Reshaping a minibinder against a bacterial PIN domain

The target is a bacterial protein containing a PIN domain, a fold commonly found in ribonucleases. The site of interest is mostly helical surface, with some loop and a stretch of strand, and it mixes hydrophobic side chains with polar and charged ones.

Target sequence: MGQIVALLDACVLYSAPLRDLFVQLAVDGVYQAKWTNQIHDEWIDSILKVRSDINRESLEYVRDLMNRHVADSMVEDYQSLIQNLILPDPKDRHILAAAIQVNARIITFNLVDFPTKILDCSNSLFHQ

Starting binder: DFEFFDSASFFLKFKKKLSEEEKEELKKLFQFLVNNKDMKDEEIKKALKMLLKMGEKLYKESQ

Predicted complex (target, then binder):
């Protein structure tokens, strides 16, 4: 009832210090963290684009640790919601769909992509 | 410069216990970020940047 549920966008998970802080807060029970396999793929892909010295398997190991240490973090069954969503960037619809599925607040640096005006019929989830 | 890919202990590298003051500051900032329905975009970005800086500080101290 009182625990906050937050979906973490890839841009938040991209930064190791911020990712570790949010994961530790979730492990400590401060909030319930949520993410998806697509979100994991996005932050992993983003790192690999700029760091040729890192192999994917190392990042996938971090993903597996996150999933193992944060209970109930993985969001499923949200893909059918995507087609009904309208956002300035359609590539961000999966973030909103996942947040709707679990009634999560979206945590992101990319707030322009989730304007309340465009999402009025779905906006109640951004306030939770 | 690539320590964030360490083993499972990496996520528990905050072996330095956070002071009670540090825990309360992090908790308050995080709760402000996630609980405030009317938070403006600028305030959200500022809170995330503050959390990033705090995380970076803890990361350096744990190394």
């Amino acid at each position: 009832m009182g625990q906050i549920v937050a979906l973490l966008d890839a841009c938040v998970l991209y930064s190791a210090p911020l990712r570790d802080l949010f994961v530790q807060l979730a492990v400590d029970g401060v909030y319930q963290a949520k993410w998806t396999n697509q979100i994991h793929d996005e932050w992993i892909d983003s790192i690999l684009k700029v760091r040729s010295d890192i192999n994917r398997e190392s990042l996938e190991y971090v993903r597996d640790l996150m999933n193992r240490h944060v209970a109930d973090s993985m969001v499923e069954d949200y893909q059918s919601l995507i087609q009904n969503l309208i956002l300035p960037d359609p590539k961000d619809r999966h973030i909103l769909a996942a947040a709707i599925q679990v009634n999560a607040r979206i945590i992101t640096f990319n707030l322009v992509d989730f304007p309340t005006k465009i999402l009025d019929c779905s906006n109640s989830l951004f306030h939770q | 410069d690539f320590e964030f890919f360490d083993s499972a202990s990496f996520f528990l590298k905050f072996k330095k216990k956070l002071s009670e003051e540090e825990k309360e500051e992090l908790k308050k900032l995080f709760q402000f970020l996630v609980n405030n329905k009317d938070m403006k975009d600028e305030e959200i970005k500022k809170a995330l940047k503050m959390l990033l800086k705090m995380g970076e500080k803890l990361y350096k101290e744990s190394q």

The binder has 63 residues, with two helices, and in its starting form it cannot be placed on the target with confidence. All structures and binding changes here are computed by modelling each variant, not measured. Every replacement is in the binder, and each mutant is built on and compared with the best design so far, the incumbent.

1. With Glu22 to Asp and Val34 to Ile, both in the first helix, the binder is predicted to bind about as readily as before. Asp22 finds no lasting partner. Ile34 lies against the target's Ile4 and Ile107, a natural setting for a branched hydrocarbon side chain, and hydrogen-bonds through the backbone to the target's Arg105. These contacts bring no clear advantage, so the starting design remains the incumbent.

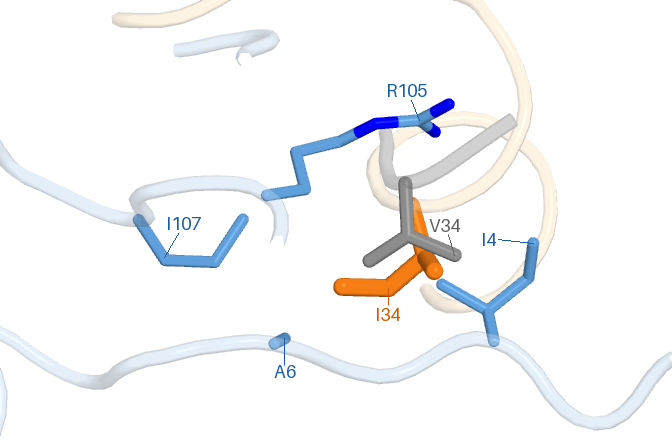
Val34 to Ile near the target's Ile4, Ala6, Arg105 and Ile107, with the old side chain in gray, the new one in orange and target residues in blue. Throughout, dashed lines are the polar contacts of just the one model drawn; a bond that most other predictions lack is treated as absent in the text.

2. The computed effect of Lys37 to Glu, in the loop between the helices, together with Lys45 to Leu, in the second helix, is neutral. One reverses a charge and the other trades a charge for a hydrophobic group, but the binder still has no dependable position on the target. Neither is kept.

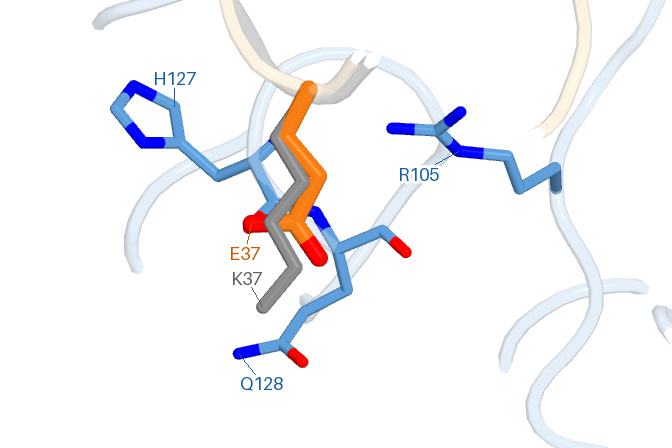
Lys37 to Glu, with the target's Arg105, His127 and Gln128.

3. Phe11 to Leu and Phe14 to Ile leave predicted affinity about where it was. Both exchange aromatic rings in the first helix for smaller aliphatic groups. Leu11 rests on the target's Tyr61, while Ile14 only grazes the target's Asp20 and Gln24, polar residues with little to offer it. The incumbent stands.

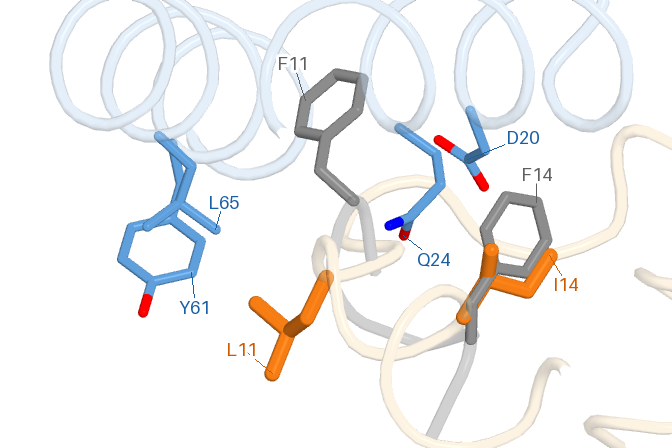
Phe11 to Leu and Phe14 to Ile near the target's Asp20, Gln24, Tyr61 and Leu65, with the old binder superposed on the new pose.

4. Phe14 to Ile, now paired with Asn36 to Pro, is binding-neutral in the model. Proline restricts the backbone of the connecting loop, but no reliable complex emerges, so there are no contacts to interpret. The pair is dropped.

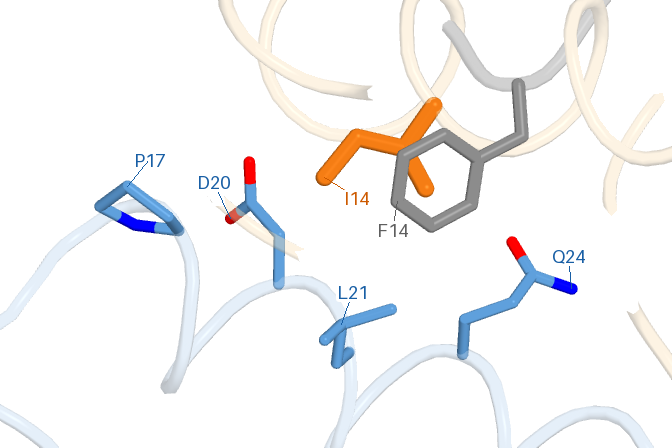
Phe14 to Ile, with the target's Pro17, Asp20, Leu21 and Gln24.

5. The binder is altered by Phe2 to Leu, in its N-terminal loop, and Lys49 to Arg, in the second helix, and its predicted grip is much as it was. Both are conservative, preserving hydrophobicity in one case and positive charge in the other. The placement stays uncertain, and neither goes forward.

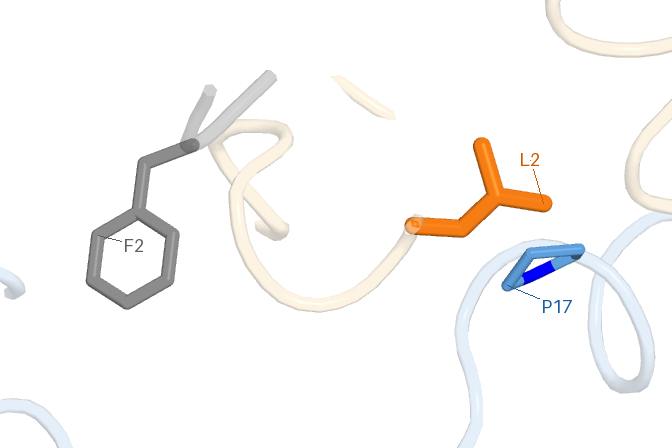
Phe2 to Leu near the target's Pro17, with the old binder superposed on the new pose.

6. Modelled binding after Phe11 to Leu alone is essentially the same. The contact with the target's Tyr61 seen in mutant 3 cannot be confirmed, because this mutant has no settled pose. Shrinking this side chain is not enough to dock the starting design, which we retain.

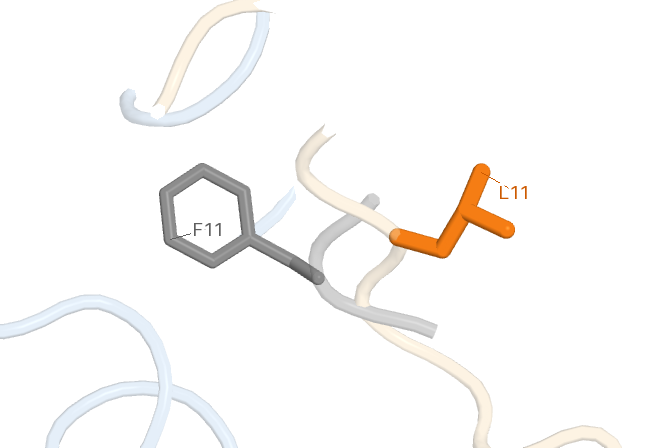
Phe11 to Leu, with the old binder superposed on the new pose and no target residue near enough to draw.

7. With Lys37 to Ile, the binder is expected to bind less readily. Neither version docks convincingly, so contacts cannot explain the decline. A β-branched hydrophobic residue may simply suit this loop poorly, and Lys37 stays.

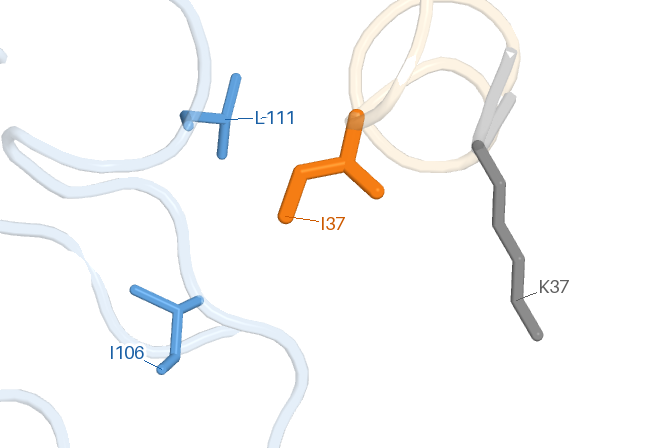
Lys37 to Ile near the target's Ile106 and Leu111, with the old binder superposed on the new pose.

8. The predicted effect of Val34 to Ile with Gly55 to Ser is positive. The binder now has a defined position. Ile34 again meets the target's Ile4 and Ile107, with the backbone hydrogen bond to Arg105. In the second helix, Ser55 fits against the target's Pro17 and Leu21 and hydrogen-bonds to the backbone of its Leu18. Serine is small enough for a close approach and adds a hydroxyl that glycine lacks. Since Ile34 brought no gain in mutant 1, it is tempting to credit Ser55, but that mutant also carried Asp22, and Ser55 has not been tried alone. This becomes the incumbent, and both replacements carry forward.

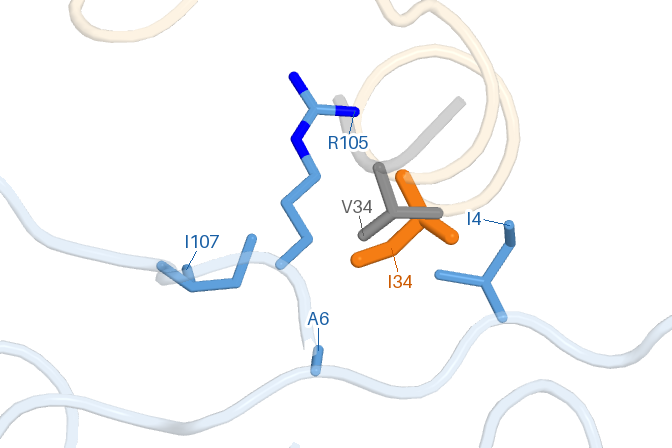
Val34 to Ile, with the target's Ile4, Ala6, Arg105 and Ile107.

9. After Phe4 to Glu and Lys27 to Gln, computed affinity is roughly maintained. In the N-terminal loop, Phe4 only brushed the target's Tyr14, whereas Glu4 lies on its Ile54. In the first helix, Gln27 rests on the target's Val30 as the lysine did, which suggests that this contact uses the side chain's carbon stem more than its charge. The pose moves, with binder Leu48 gaining the target's Thr108 and binder Gln31 losing its Val30. The incumbent is unchanged.

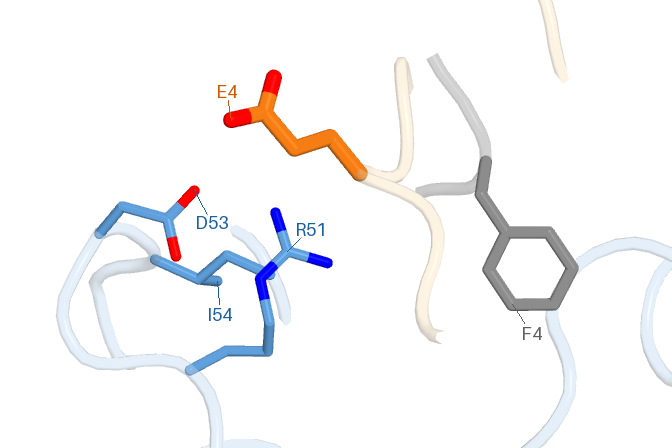
Phe4 to Glu near the target's Arg51, Asp53 and Ile54, with the old binder superposed on the new pose.

10. Phe5 to Ile with Leu12 to Asp is predicted to be binding-neutral. Neither original residue has a persistent target contact. Ile5, in the N-terminal loop, picks up the target's Ser58, while Asp12 in the first helix stays out of the interface, which probably explains why so different a residue is tolerated. Neither is adopted.

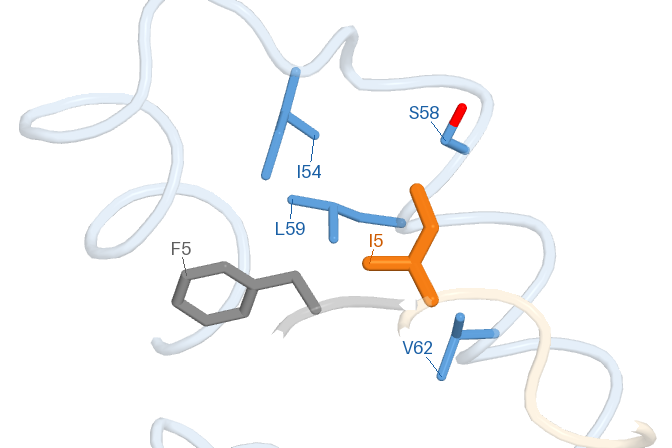
Phe5 to Ile, with the target's Ile54, Ser58, Leu59 and Val62.

11. The binder takes Phe2 to Pro and Ile34 to Gly, and its modelled grip is greatly loosened. It no longer docks with confidence. Phe2 had no regular partner, whereas Ile34 covered the target's Ile4 and Ile107. Glycine removes that packing and favors helix poorly, so it could also disturb the backbone hydrogen bond to the target's Arg105. It is the likelier cause, though the proline may contribute. We keep the incumbent.

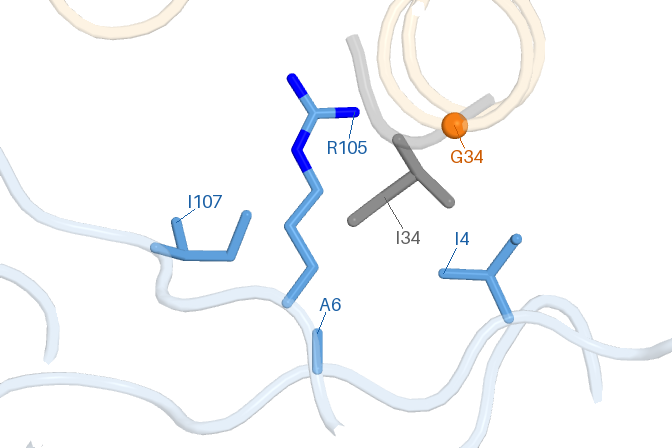
Ile34 to Gly near the target's Ile4, Ala6, Arg105 and Ile107, with the mutant superposed on the incumbent's pose.

12. Predicted binding after Leu51 to Ile and Ser55 to Asp is far weaker. Both second-helix residues had touched the target's Leu21, with Ser55 also contacting its Pro17 and the backbone of Leu18, and now the pose is no longer reliable. Aspartate would put a charge against a hydrophobic patch and cannot normally donate a hydrogen bond as serine can. Isoleucine moves the branch closer to the helix backbone and may spoil the fit. Either could be responsible, and both are discarded.

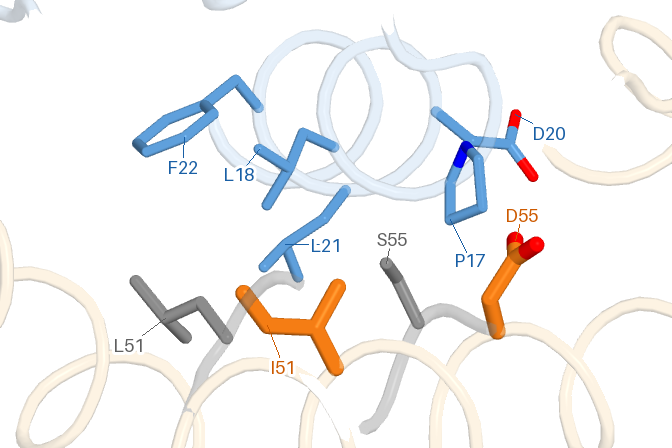
Ser55 to Asp and Leu51 to Ile, with the target's Pro17, Leu18, Asp20, Leu21 and Phe22.

13. With Leu26 to Glu and Leu52 to Phe, the binder is expected to bind much less readily. Leu26 in the first helix had sat on the target's Leu21, and Leu52 in the second on its Leu18. The mutant has no trustworthy placement. A carboxylate would be costly to bury against leucine, and a rigid ring might crowd the other contact, but we cannot separate the two. The incumbent holds.

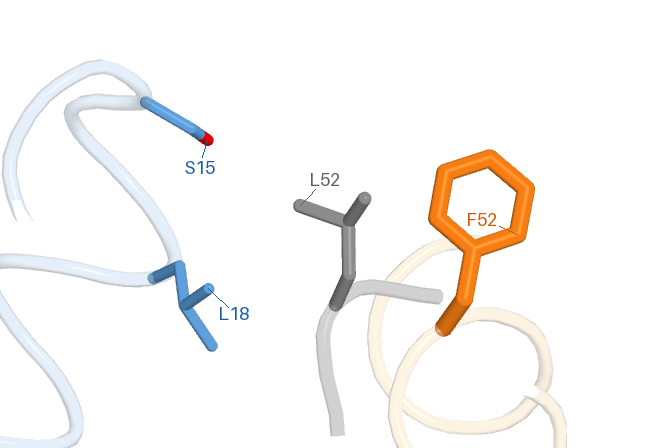
Leu52 to Phe near the target's Ser15 and Leu18, with the mutant superposed on the incumbent's pose.

14. The computed effect of Leu26 to Ala is strongly positive. Alanine still touches the target's Leu21, but the binder shifts: its Lys27 reaches the target's Leu25 and its Leu51 reaches Phe22, while its Phe14 leaves Leu21. My reading is that leucine was too bulky here, and that a methyl group lets both helices seat better while keeping the contact nonpolar, which Glu26 would not. As a single replacement, Ala26 earns the credit, and this is the new incumbent.

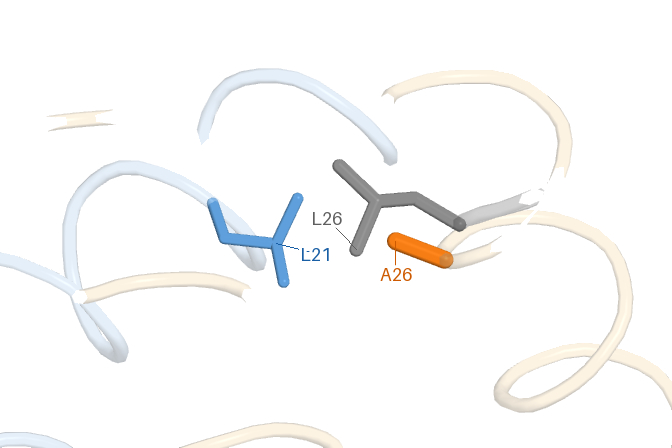
Leu26 to Ala, with the target's Leu21.

15. Phe5 to Leu and Ile44 to Pro worsen predicted affinity sharply. Leu5 touches the target's Ser58, as Ile5 did without apparent harm in mutant 10. Ile44 had contacted the target's Leu111 and Gln128, and proline keeps only Leu111. As the pose shifts, binder Phe11 gains the target's Asp20 and binder Leu33 its Ile107, but binder Ala26, Lys27 and Phe30 lose the target's Leu21, Leu25 and Val30, respectively. Proline lacks the amide hydrogen that a helix uses, so distortion of the second helix is my first suspect. Neither replacement is kept.

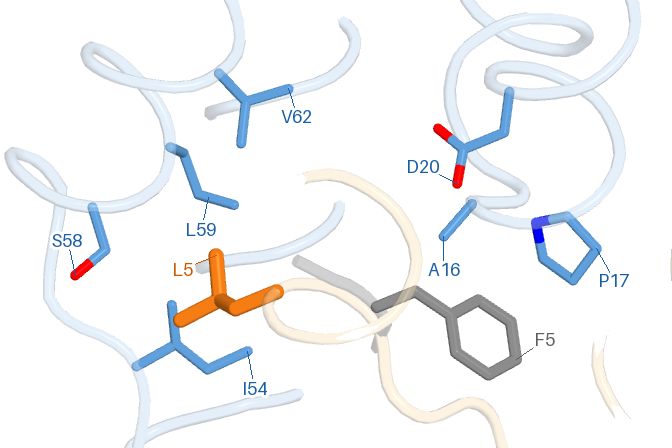
Phe5 to Leu, with the target's Ala16, Pro17, Asp20, Ile54, Ser58, Leu59 and Val62.

16. Lys23 to Met with Asn36 to Pro is a predicted loss for binding. Lys23, in the first helix, had no stable contact, and methionine reaches the target's Leu25. Pro36 only skims the target's Arg105, as asparagine did. The binder moves, bringing its Phe11 onto the target's Leu65 but taking its Lys27 off Leu25 and its Gln31 off Val30. Those losses may outweigh the new contacts, though which replacement causes them is unclear. The incumbent stays.

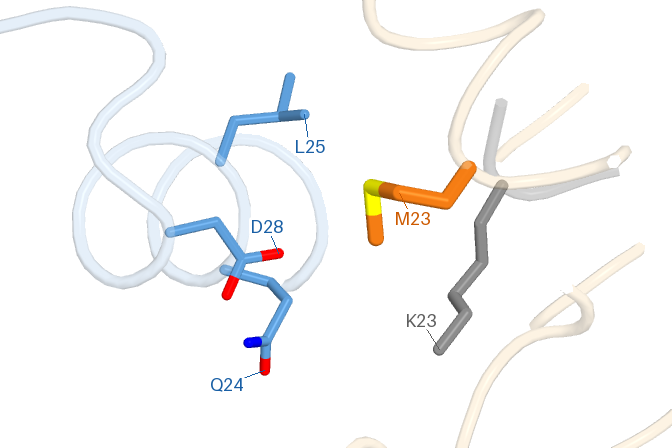
Lys23 to Met, with the target's Gln24, Leu25 and Asp28.

17. The binder receives Ser7 to Pro and Asn36 to Pro, both in loops, and its modelled grip slackens greatly. Ser7's faint contacts with the target's Arg19 and Val62 disappear, while Pro36 now presses on its Arg105. Binder Phe11 and Phe14 gain the target's Leu65 and Asp20, but binder Lys27 and Phe30 lose its Leu25 and Val30. Both Pro36 mutants of this incumbent thus give up packing on the same patch, hinting that a stiffer loop hinders seating. Pro36 was neutral in mutant 4, where there was no clear pose to spoil, and it is never tested alone. Both prolines are left out.

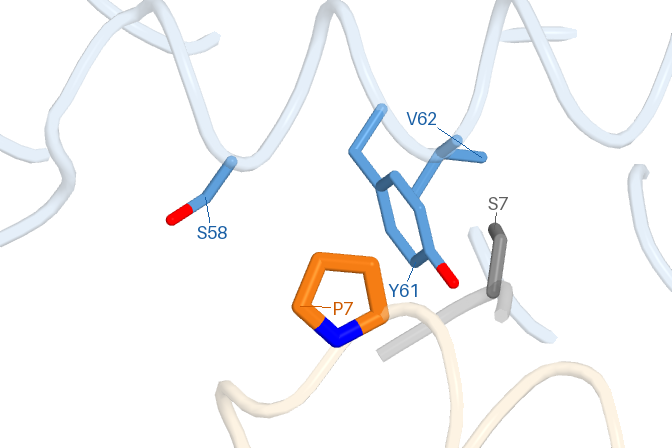
Ser7 to Pro near the target's Ser58, Tyr61 and Val62, with the old binder superposed on the new pose.

18. Predicted binding after Phe11 to Leu and Lys23 to Met is stronger. Phe11 had lightly touched the target's Asp20, Val23 and Gln24, and Leu11 grazes only Asp20. With a shift in pose, Met23 now lies across the target's Leu21, Gln24 and Leu25, where a flexible, uncharged side chain can adapt to a largely hydrophobic surface. Methionine supplies the visible new packing, but the smaller Leu11 may make room for it. Each has appeared before without a gain, so I would credit the pair. Both are kept.

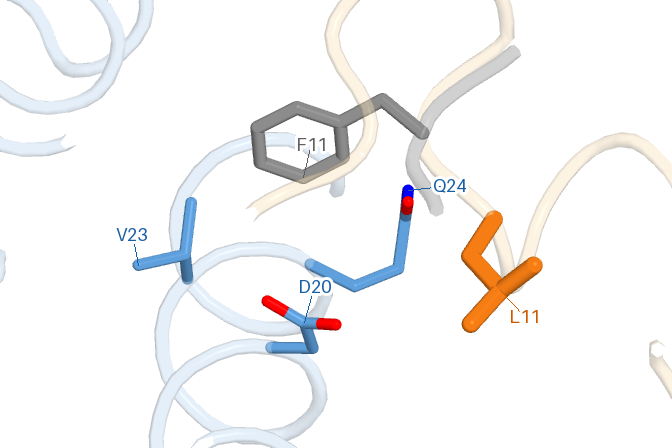
Phe11 to Leu, with the target's Asp20, Val23 and Gln24.

Mutant 18 is the best design of the run. It carries Leu11, Met23, Ala26, Ile34 and Ser55, has a confidently modelled interface, and is predicted to bind far better than the starting design.

Final binder: DFEFFDSASFLLKFKKKLSEEEMEEAKKLFQFLINNKDMKDEEIKKALKMLLKMSEKLYKESQ

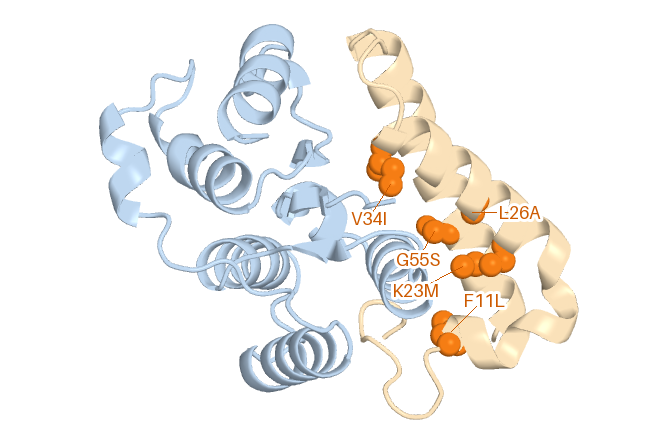
The final complex, with the target in pale blue, the binder in pale orange and side chains that differ from the start as orange spheres.

What the predictions favor for this target is close, mostly nonpolar packing on its Pro17, Leu18, Leu21, Phe22, Leu25, Val30 and Tyr31. In the binder's first helix, that means a small nonpolar residue at 26, best supported by Ala26, and a flexible hydrophobic one at 23, alongside Leu11. Binder Phe30 spans the target's Phe22, Leu25, Val30 and Tyr31, flanked by binder Lys27 and Gln31. Position 34 appears to need a branched hydrophobic side chain: in the final design, Ile34 meets the target's Ile4 and Tyr31 and, like binder Leu33, makes a backbone hydrogen bond to the target's Arg105.

In the second helix, the models favor a small hydrogen-bond donor at 55, directed at the backbone of the target's Leu18, and leucines at 51 and 52 against its Phe22 and Leu18. Binder Asp41, Ile44 and Lys45 surround the target's Leu111, binder Leu48 covers its Phe109, and binder Glu56 and Tyr59 rest on its Pro17. At the N terminus, binder Glu3 forms a salt bridge with the target's Arg51, and binder Phe4 and Phe5 add packing, although both phenylalanines could be replaced in an earlier pose with little predicted effect.

The predictions argue against a bulky leucine at binder position 26. More tentatively, since these came in pairs, they discourage acidic residues at 26 or 55, glycine at 34, isoleucine at 51, phenylalanine at 52, and proline at 7, 36 or 44. They also suggest that new contacts at the edge are a poor trade for packing on the target's Leu25 and Val30.